The starting design was an 88-residue minibinder, modelled with its third and fourth helices against a site made of loops and short helical stretches on cobalamin adenosyltransferase from Pseudomonadota.

The target's sequence: MALNASAAEELPYVKIRALSMETANKAAMAAARHCSKLGYQPAVAVTDRYGNLVAFIRSPLSGKHTIKGAKNKAWTAATLQGSTEELGPQLPHLRGGKNFSLIGGGLAIRTGGVMYGAIGVAGAPGKKTPGDVDDECAKAGLAAIQEDLEFAQ

The binder's starting sequence: MSADDLTPDERAVYDFVRRIMRRARERDPDDPFPYRAPDIFRRWIYENRDENGEVSPDALIDAMLYVVEQFLEDDDYDEAEEVMRRVR

Predicted structure:
Amino acid sequence: MALNASAAEELPYVKIRALSMETANKAAMAAARHCSKLGYQPAVAVTDRYGNLVAFIRSPLSGKHTIKGAKNKAWTAATLQGSTEELGPQLPHLRGGKNFSLIGGGLAIRTGGVMYGAIGVAGAPGKKTPGDVDDECAKAGLAAIQEDLEFAQ
Amino acid sequence: MSADDLTPDERAVYDFVRRIMRRARERDPDDPFPYRAPDIFRRWIYENRDENGEVSPDALIDAMLYVVEQFLEDDDYDEAEEVMRRVR
């Protein structure tokens, strides 16, 4: 077979990588545990790249509203392929749009140029900026699976 | 007995926060956050006024959304957009 990059770009399909249930759950649990260690009652959603839920966990003591919050942050991060904290100032016209959440706590799960999905965390009050603690918890979730994703290449 | 010196735009946003939190309490009376949220938001306004005694429209909208967005139901989004349009 020819190993020409141009020929590969003419295929009628593309390949998309998604998190396994186990890897998504590992990220969700790690984020939740980080927020719990800080004294908070979190909800955590992990999605595929389209924002479809793959794994979800919450403290039984989290408020009902955090379910929607975590899902919306994960969906926003997946849809915009980035950090909800960083994208908020760049996209003021999306603030308050249905299902969008442009405060901290949503992160794209990207490694080696591959977009696997997103994580969203809700339930921790902000300290300096809205969602900053939720964002810290989300980062702990990503850190827990980073090597798994890198070595899968 | 603190006088309420919110600007008209701040008042409109604060009243919207109160309405959303009232609806949230009706849906889930056991969630403690909606009971405190309007006071938290009002206090935030006073703490974040600039040297001219004002909060920028973007900051006011961000703070409003931080407080309410997890409580917005489908019927609330047109109202939220109208409030945001007023302050922009």

On the binder's third helix, D62 and L65 met the target's R95, E69 hydrogen-bonded to its S101, Y66 lay against its I103 and P130, and Q70 and F71 touched its H65. From the fourth helix, D74 and Y77 reached the target's K98. All the structures here were computed, as was every verdict on whether a swap helped, hurt or left binding alone; nothing was measured. Each design was built on the best one so far, the incumbent, and compared with it.

We began with Y77L, on the fourth helix, where the tyrosine rested against the target's G97 and K98. Predicted binding was weaker, and the model could no longer place the binder with confidence. A flat ring may cover that stretch of loop in a way that a shorter, branched leucine cannot.

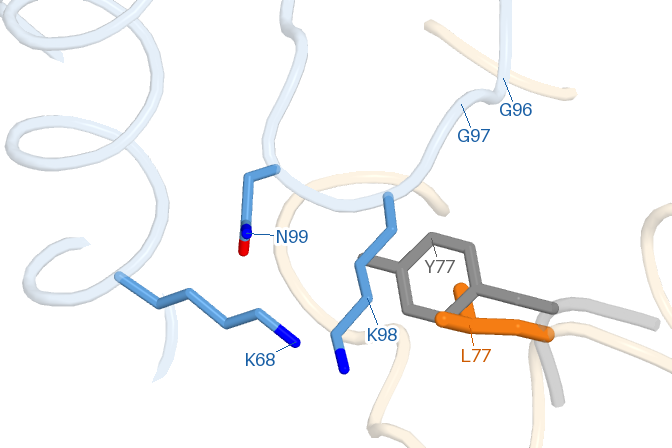
The swap Y77L near the target's G97 and K98, with the old side chain in gray, the new one in orange and target residues in blue. In every panel, a dashed line is a polar contact in that particular model; the text counts only contacts that most of the models share.

Next came D31S, at a loop aspartate that hydrogen-bonded to the target's H65. The design scored level with the incumbent and was not kept. The serine found no lasting partner, so that hydrogen bond apparently contributed little.

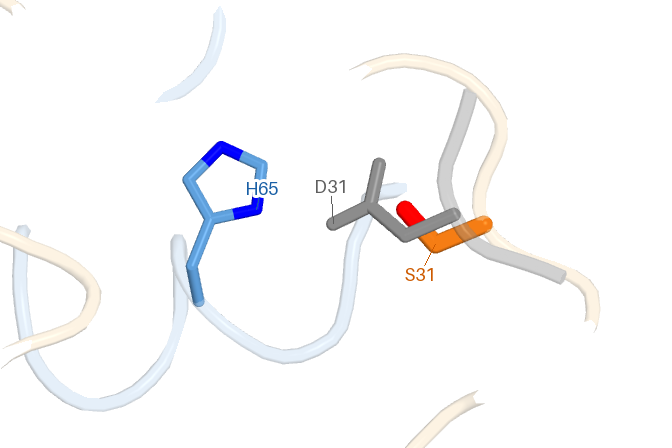
The swap D31S beside the target's H65.

Q70L replaced a third-helix glutamine that lay against the target's H65 and G69. Computed binding went down. With no reliable placement of the binder there were no new contacts to read, but the spot may suit a polar side chain better than a purely hydrophobic one.

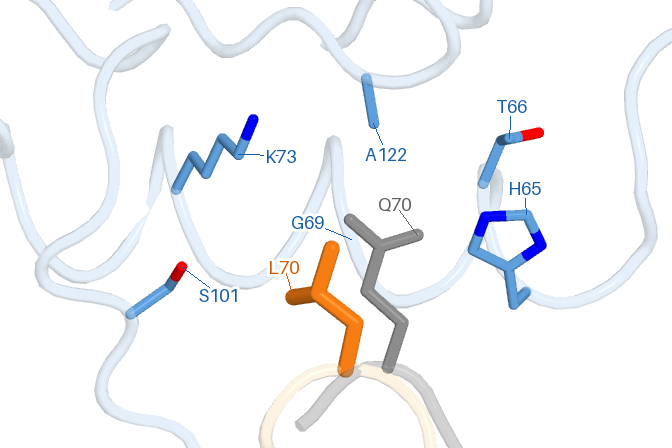
The swap Q70L, with target residues including H65 and G69.

E73A shortened a loop glutamate that only grazed the target's K68. Predicted binding held steady, and the incumbent stayed. Alanine grazed the same lysine, while the binder's D74 settled against the target's K98. The charge at position 73 seemed dispensable.

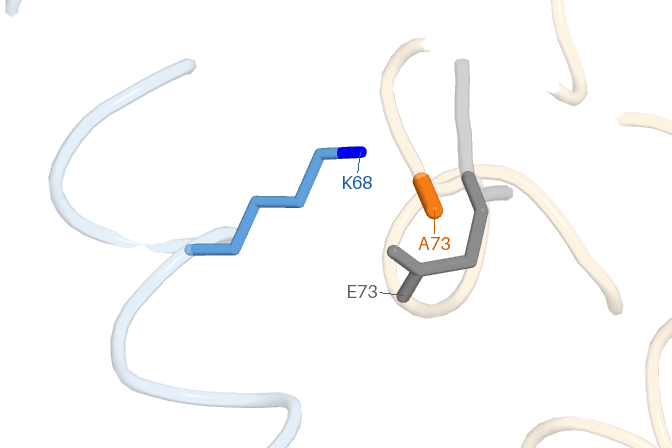
The swap E73A near the target's K68.

A59F changed a third-helix alanine that had no consistent contact with the target. This design scored far above the incumbent and took its place. The phenylalanine reached the target's T129 and P130. Nearby, the binder's W44 gained contact with the target's P125 and P130, and R43 hydrogen-bonded to the backbone of the target's K127, although Y66 lost its bond to the target's G126 and Y77 slipped off G97. Aromatic rings sit well against proline, and the new one probably filled an empty space and helped bring this loop into the interface.

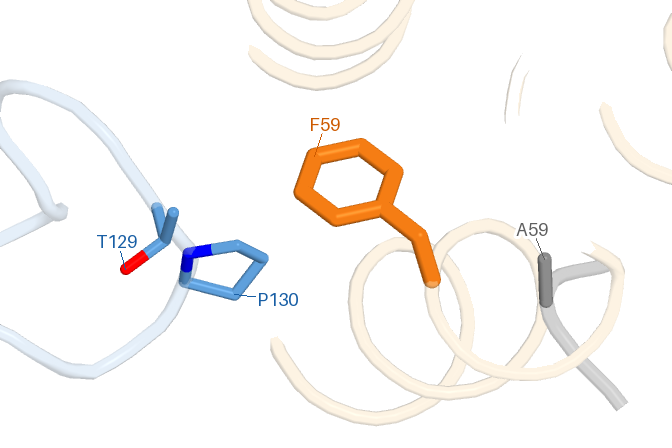
The swap A59F beside the target's T129 and P130.

With F59 in place, I61V trimmed a third-helix isoleucine that leaned on the target's R95. Computed binding was essentially unchanged, so isoleucine stayed. Valine made the same contact, suggesting that the extra carbon mattered little.

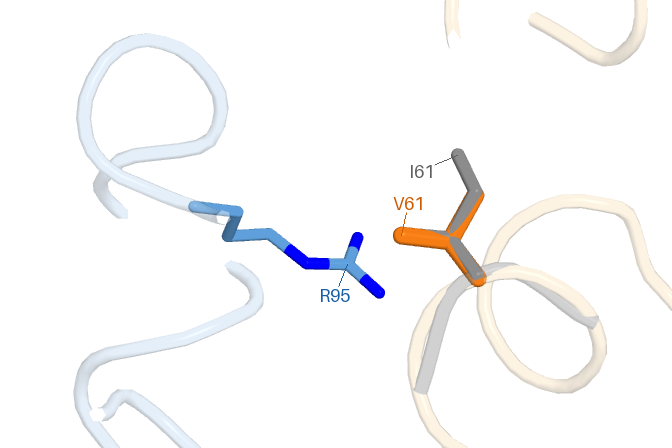
The swap I61V next to the target's R95.

Then came F33P+D58E. On the second helix, F33 touched the target's H65; on the third, D58 held the target's R95 through a salt bridge and a backbone hydrogen bond. The pair was computed to be strongly unfavorable. Proline lost H65, glutamate hardly reached R95, and new contacts from the binder's D31 and W44 did not compensate. Proline can distort a helix, and a longer acid can misplace its charge, so either swap could have been responsible.

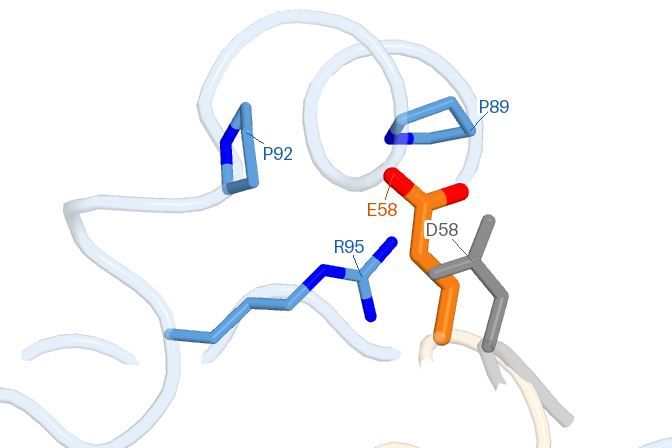
The swap D58E with the target's P89, P92 and R95.

A63N+Y77F altered a third-helix alanine that just brushed the target's P130, along with the tyrosine against its K98. Predicted binding was much weaker, and no dependable bound arrangement emerged. Asparagine may have crowded the proline loop, or the tyrosine's hydroxyl may have mattered; this design could not separate the two.

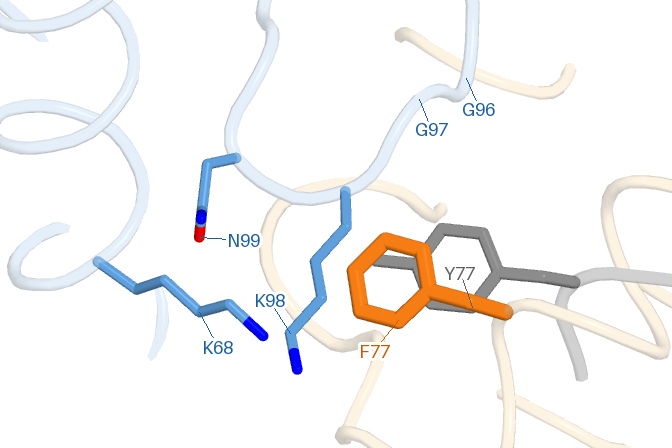
The swap Y77F, with target residues including G97 and K98.

In Y66F+F71L, both swaps fell on the third helix. Y66 now touched the target's I103, P125, P130 and G131 and hydrogen-bonded to its D134 and the backbone of A124, while F71 met its H65. The result scored about even with the incumbent and was set aside. F66 gave up the hydrogen bonds but still covered I103, P125 and P130, and L71 still reached H65. The binder's W44 shifted toward the target's K128 and T129, and R43 and N48 lost their bonds to that loop's backbone. At position 66, the ring appeared to matter more than the hydroxyl.

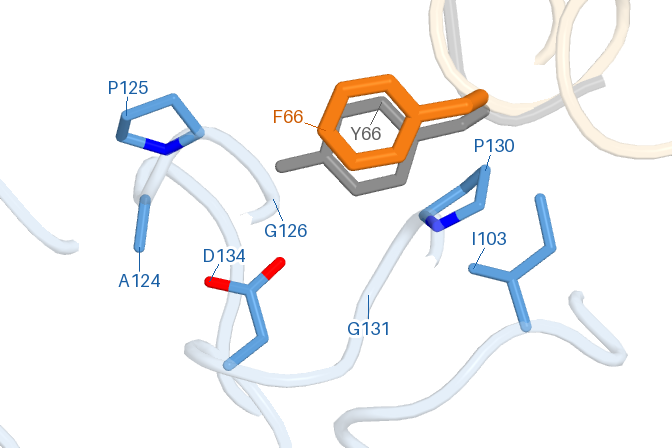
The swap Y66F among target residues including I103, P125, P130 and D134.

Y66H changed that same tyrosine, seated between the target's I103 and its proline loop. Here computed binding fell. Histidine kept I103 and P130 but lost P125, G131 and the hydrogen bonds. Since phenylalanine had managed without those bonds, the likelier problem was a smaller, more polar ring on a largely nonpolar patch.

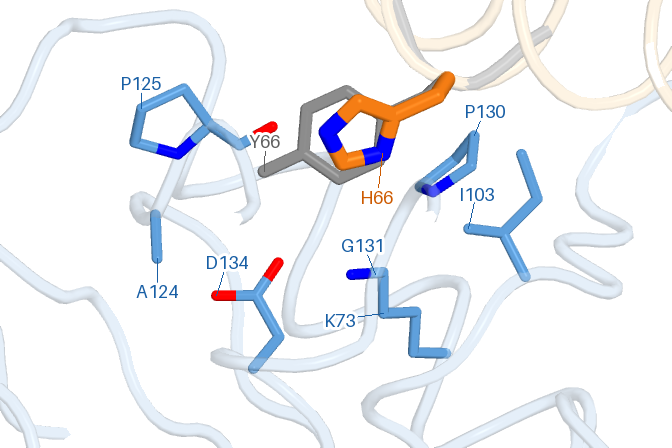
The swap Y66H, with target residues including I103, P125 and P130.

D31S+E69L combined the loop aspartate bonded to the target's H65 with the third-helix glutamate bonded to its S101. The design scored below the incumbent. Serine again had no regular partner, and leucine left S101 and merely skimmed the target's F100. Elsewhere, the binder's D58 lost its backbone bond to R95, and Q70 gained a hydrogen bond to the target's N72. D31S alone had been neutral in the starting design, which pointed to E69L, a side chain unable to hydrogen-bond to serine.

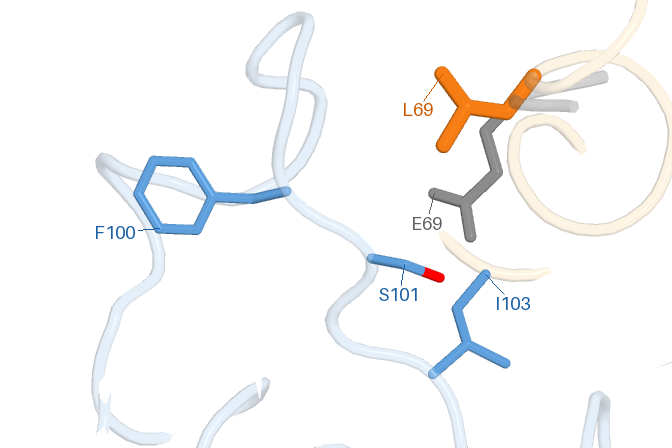
The swap E69L near the target's F100, S101 and I103.

F33Y added a hydroxyl to the second-helix ring beside the target's H65. Predicted binding was stronger, and this became the incumbent. Tyrosine kept the same contact, while the binder's D31 came against the target's K64 and Q70 moved from H65 toward K68 and N72. The hydrogen bonds of the binder's R43 to K127 and Y66 to D134 disappeared. The new hydroxyl had no evident partner, so the contacts did not clearly explain the gain.

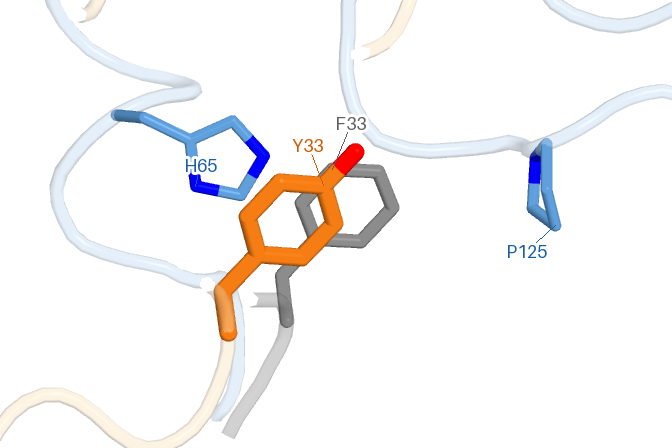
The swap F33Y with the target's H65 and P125.

D62H+Q70S returned to the third helix. D62 formed a salt bridge with the target's R95, and Q70 touched its K68 and G69 and hydrogen-bonded to N72. The combination was computed to be favorable and was carried forward. Histidine lay against the target's P130 and hydrogen-bonded to its backbone, and serine sat by H65. The binder's F59 lost T129, and Y66 lost G131. With D58 still available to R95, trading a salt bridge for a further hold on the proline loop may have paid off, though neither swap was tested alone.

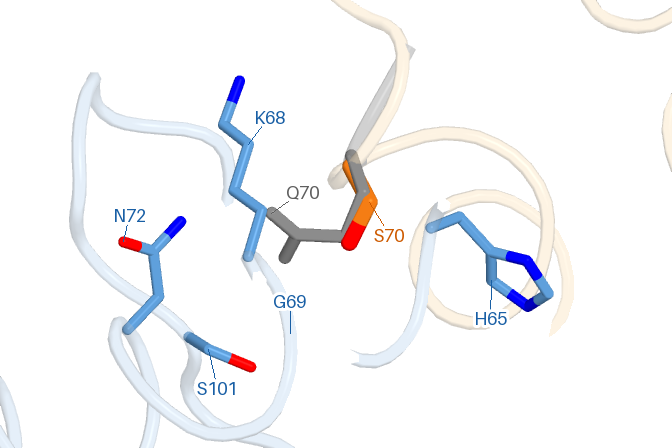
The swap Q70S, with target residues including H65, K68, G69 and N72.

Y33E+E81R replaced the tyrosine against the target's H65 and a fourth-helix glutamate with no settled target contact. Computed binding dropped sharply. E33 still touched H65, and R81 found no partner, but the binder's D28 lost its salt bridge to the target's K64, and H62 lost its bond to P130. Removing the ring may have unsettled the fit, although the charge reversal at 81 could also have contributed.

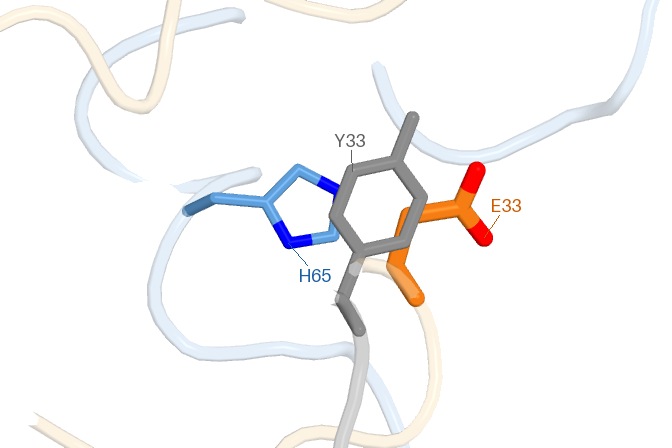
The swap Y33E beside the target's H65.

Y66L+E69S changed the tyrosine that touched the target's I103 and P130 and bonded to the backbone of A124, together with the glutamate that touched I103 and bonded to S101. It scored far below the incumbent, and the binder's position became uncertain. Shortening both side chains probably left I103 poorly covered, but the blame could not be divided between them.

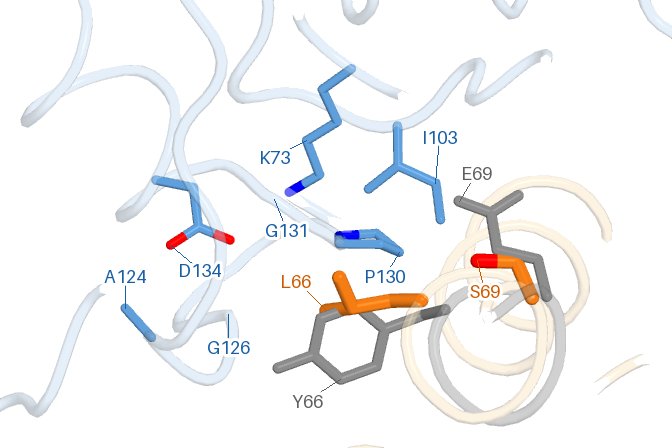
The design Y66L+E69S, with target residues including I103, A124 and P130.

The best design overall therefore carried A59F+F33Y+D62H+Q70S. Its predicted binding was much stronger than that of the starting design, and its interface was modelled with confidence.

Its sequence: MSADDLTPDERAVYDFVRRIMRRARERDPDDPYPYRAPDIFRRWIYENRDENGEVSPDFLIHAMLYVVESFLEDDDYDEAEEVMRRVR

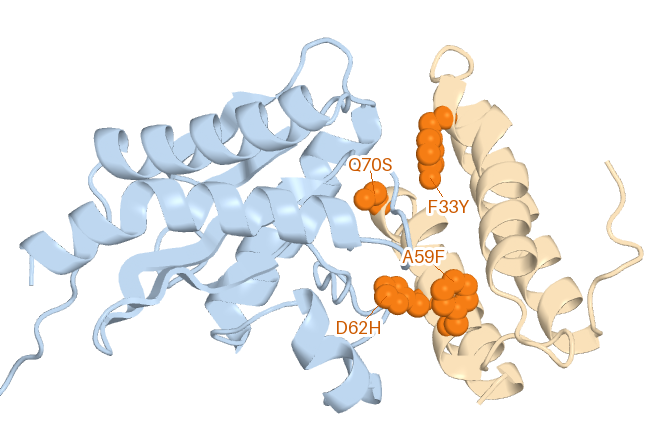
The whole final complex, with the target in pale blue, the binder in pale orange and the side chains that differ from the start as orange spheres.

So what did this target want? The predictions favored, above all, aromatic side chains around its P130: the binder's F59, joined by W44, H62 and a tyrosine or phenylalanine at 66 that also covered the target's I103. They favored glutamate at 69 for the target's S101, tyrosine at 77 with D74 for its K98, and D58 with nonpolar neighbors at 61, 65 and 84 for its R95. Beside the target's H65, they preferred an aromatic ring at 33, ideally tyrosine, and a polar residue at 70. Binder positions 31, 61, 71 and 73 tolerated the smaller side chains tried. The swaps to avoid, by these predictions, were leucine at 70 or 77, histidine at 66 and probably leucine at 69. With less certainty, because the evidence came from paired swaps, they also argued against removing the ring at 33 or shortening 66 and 69 together.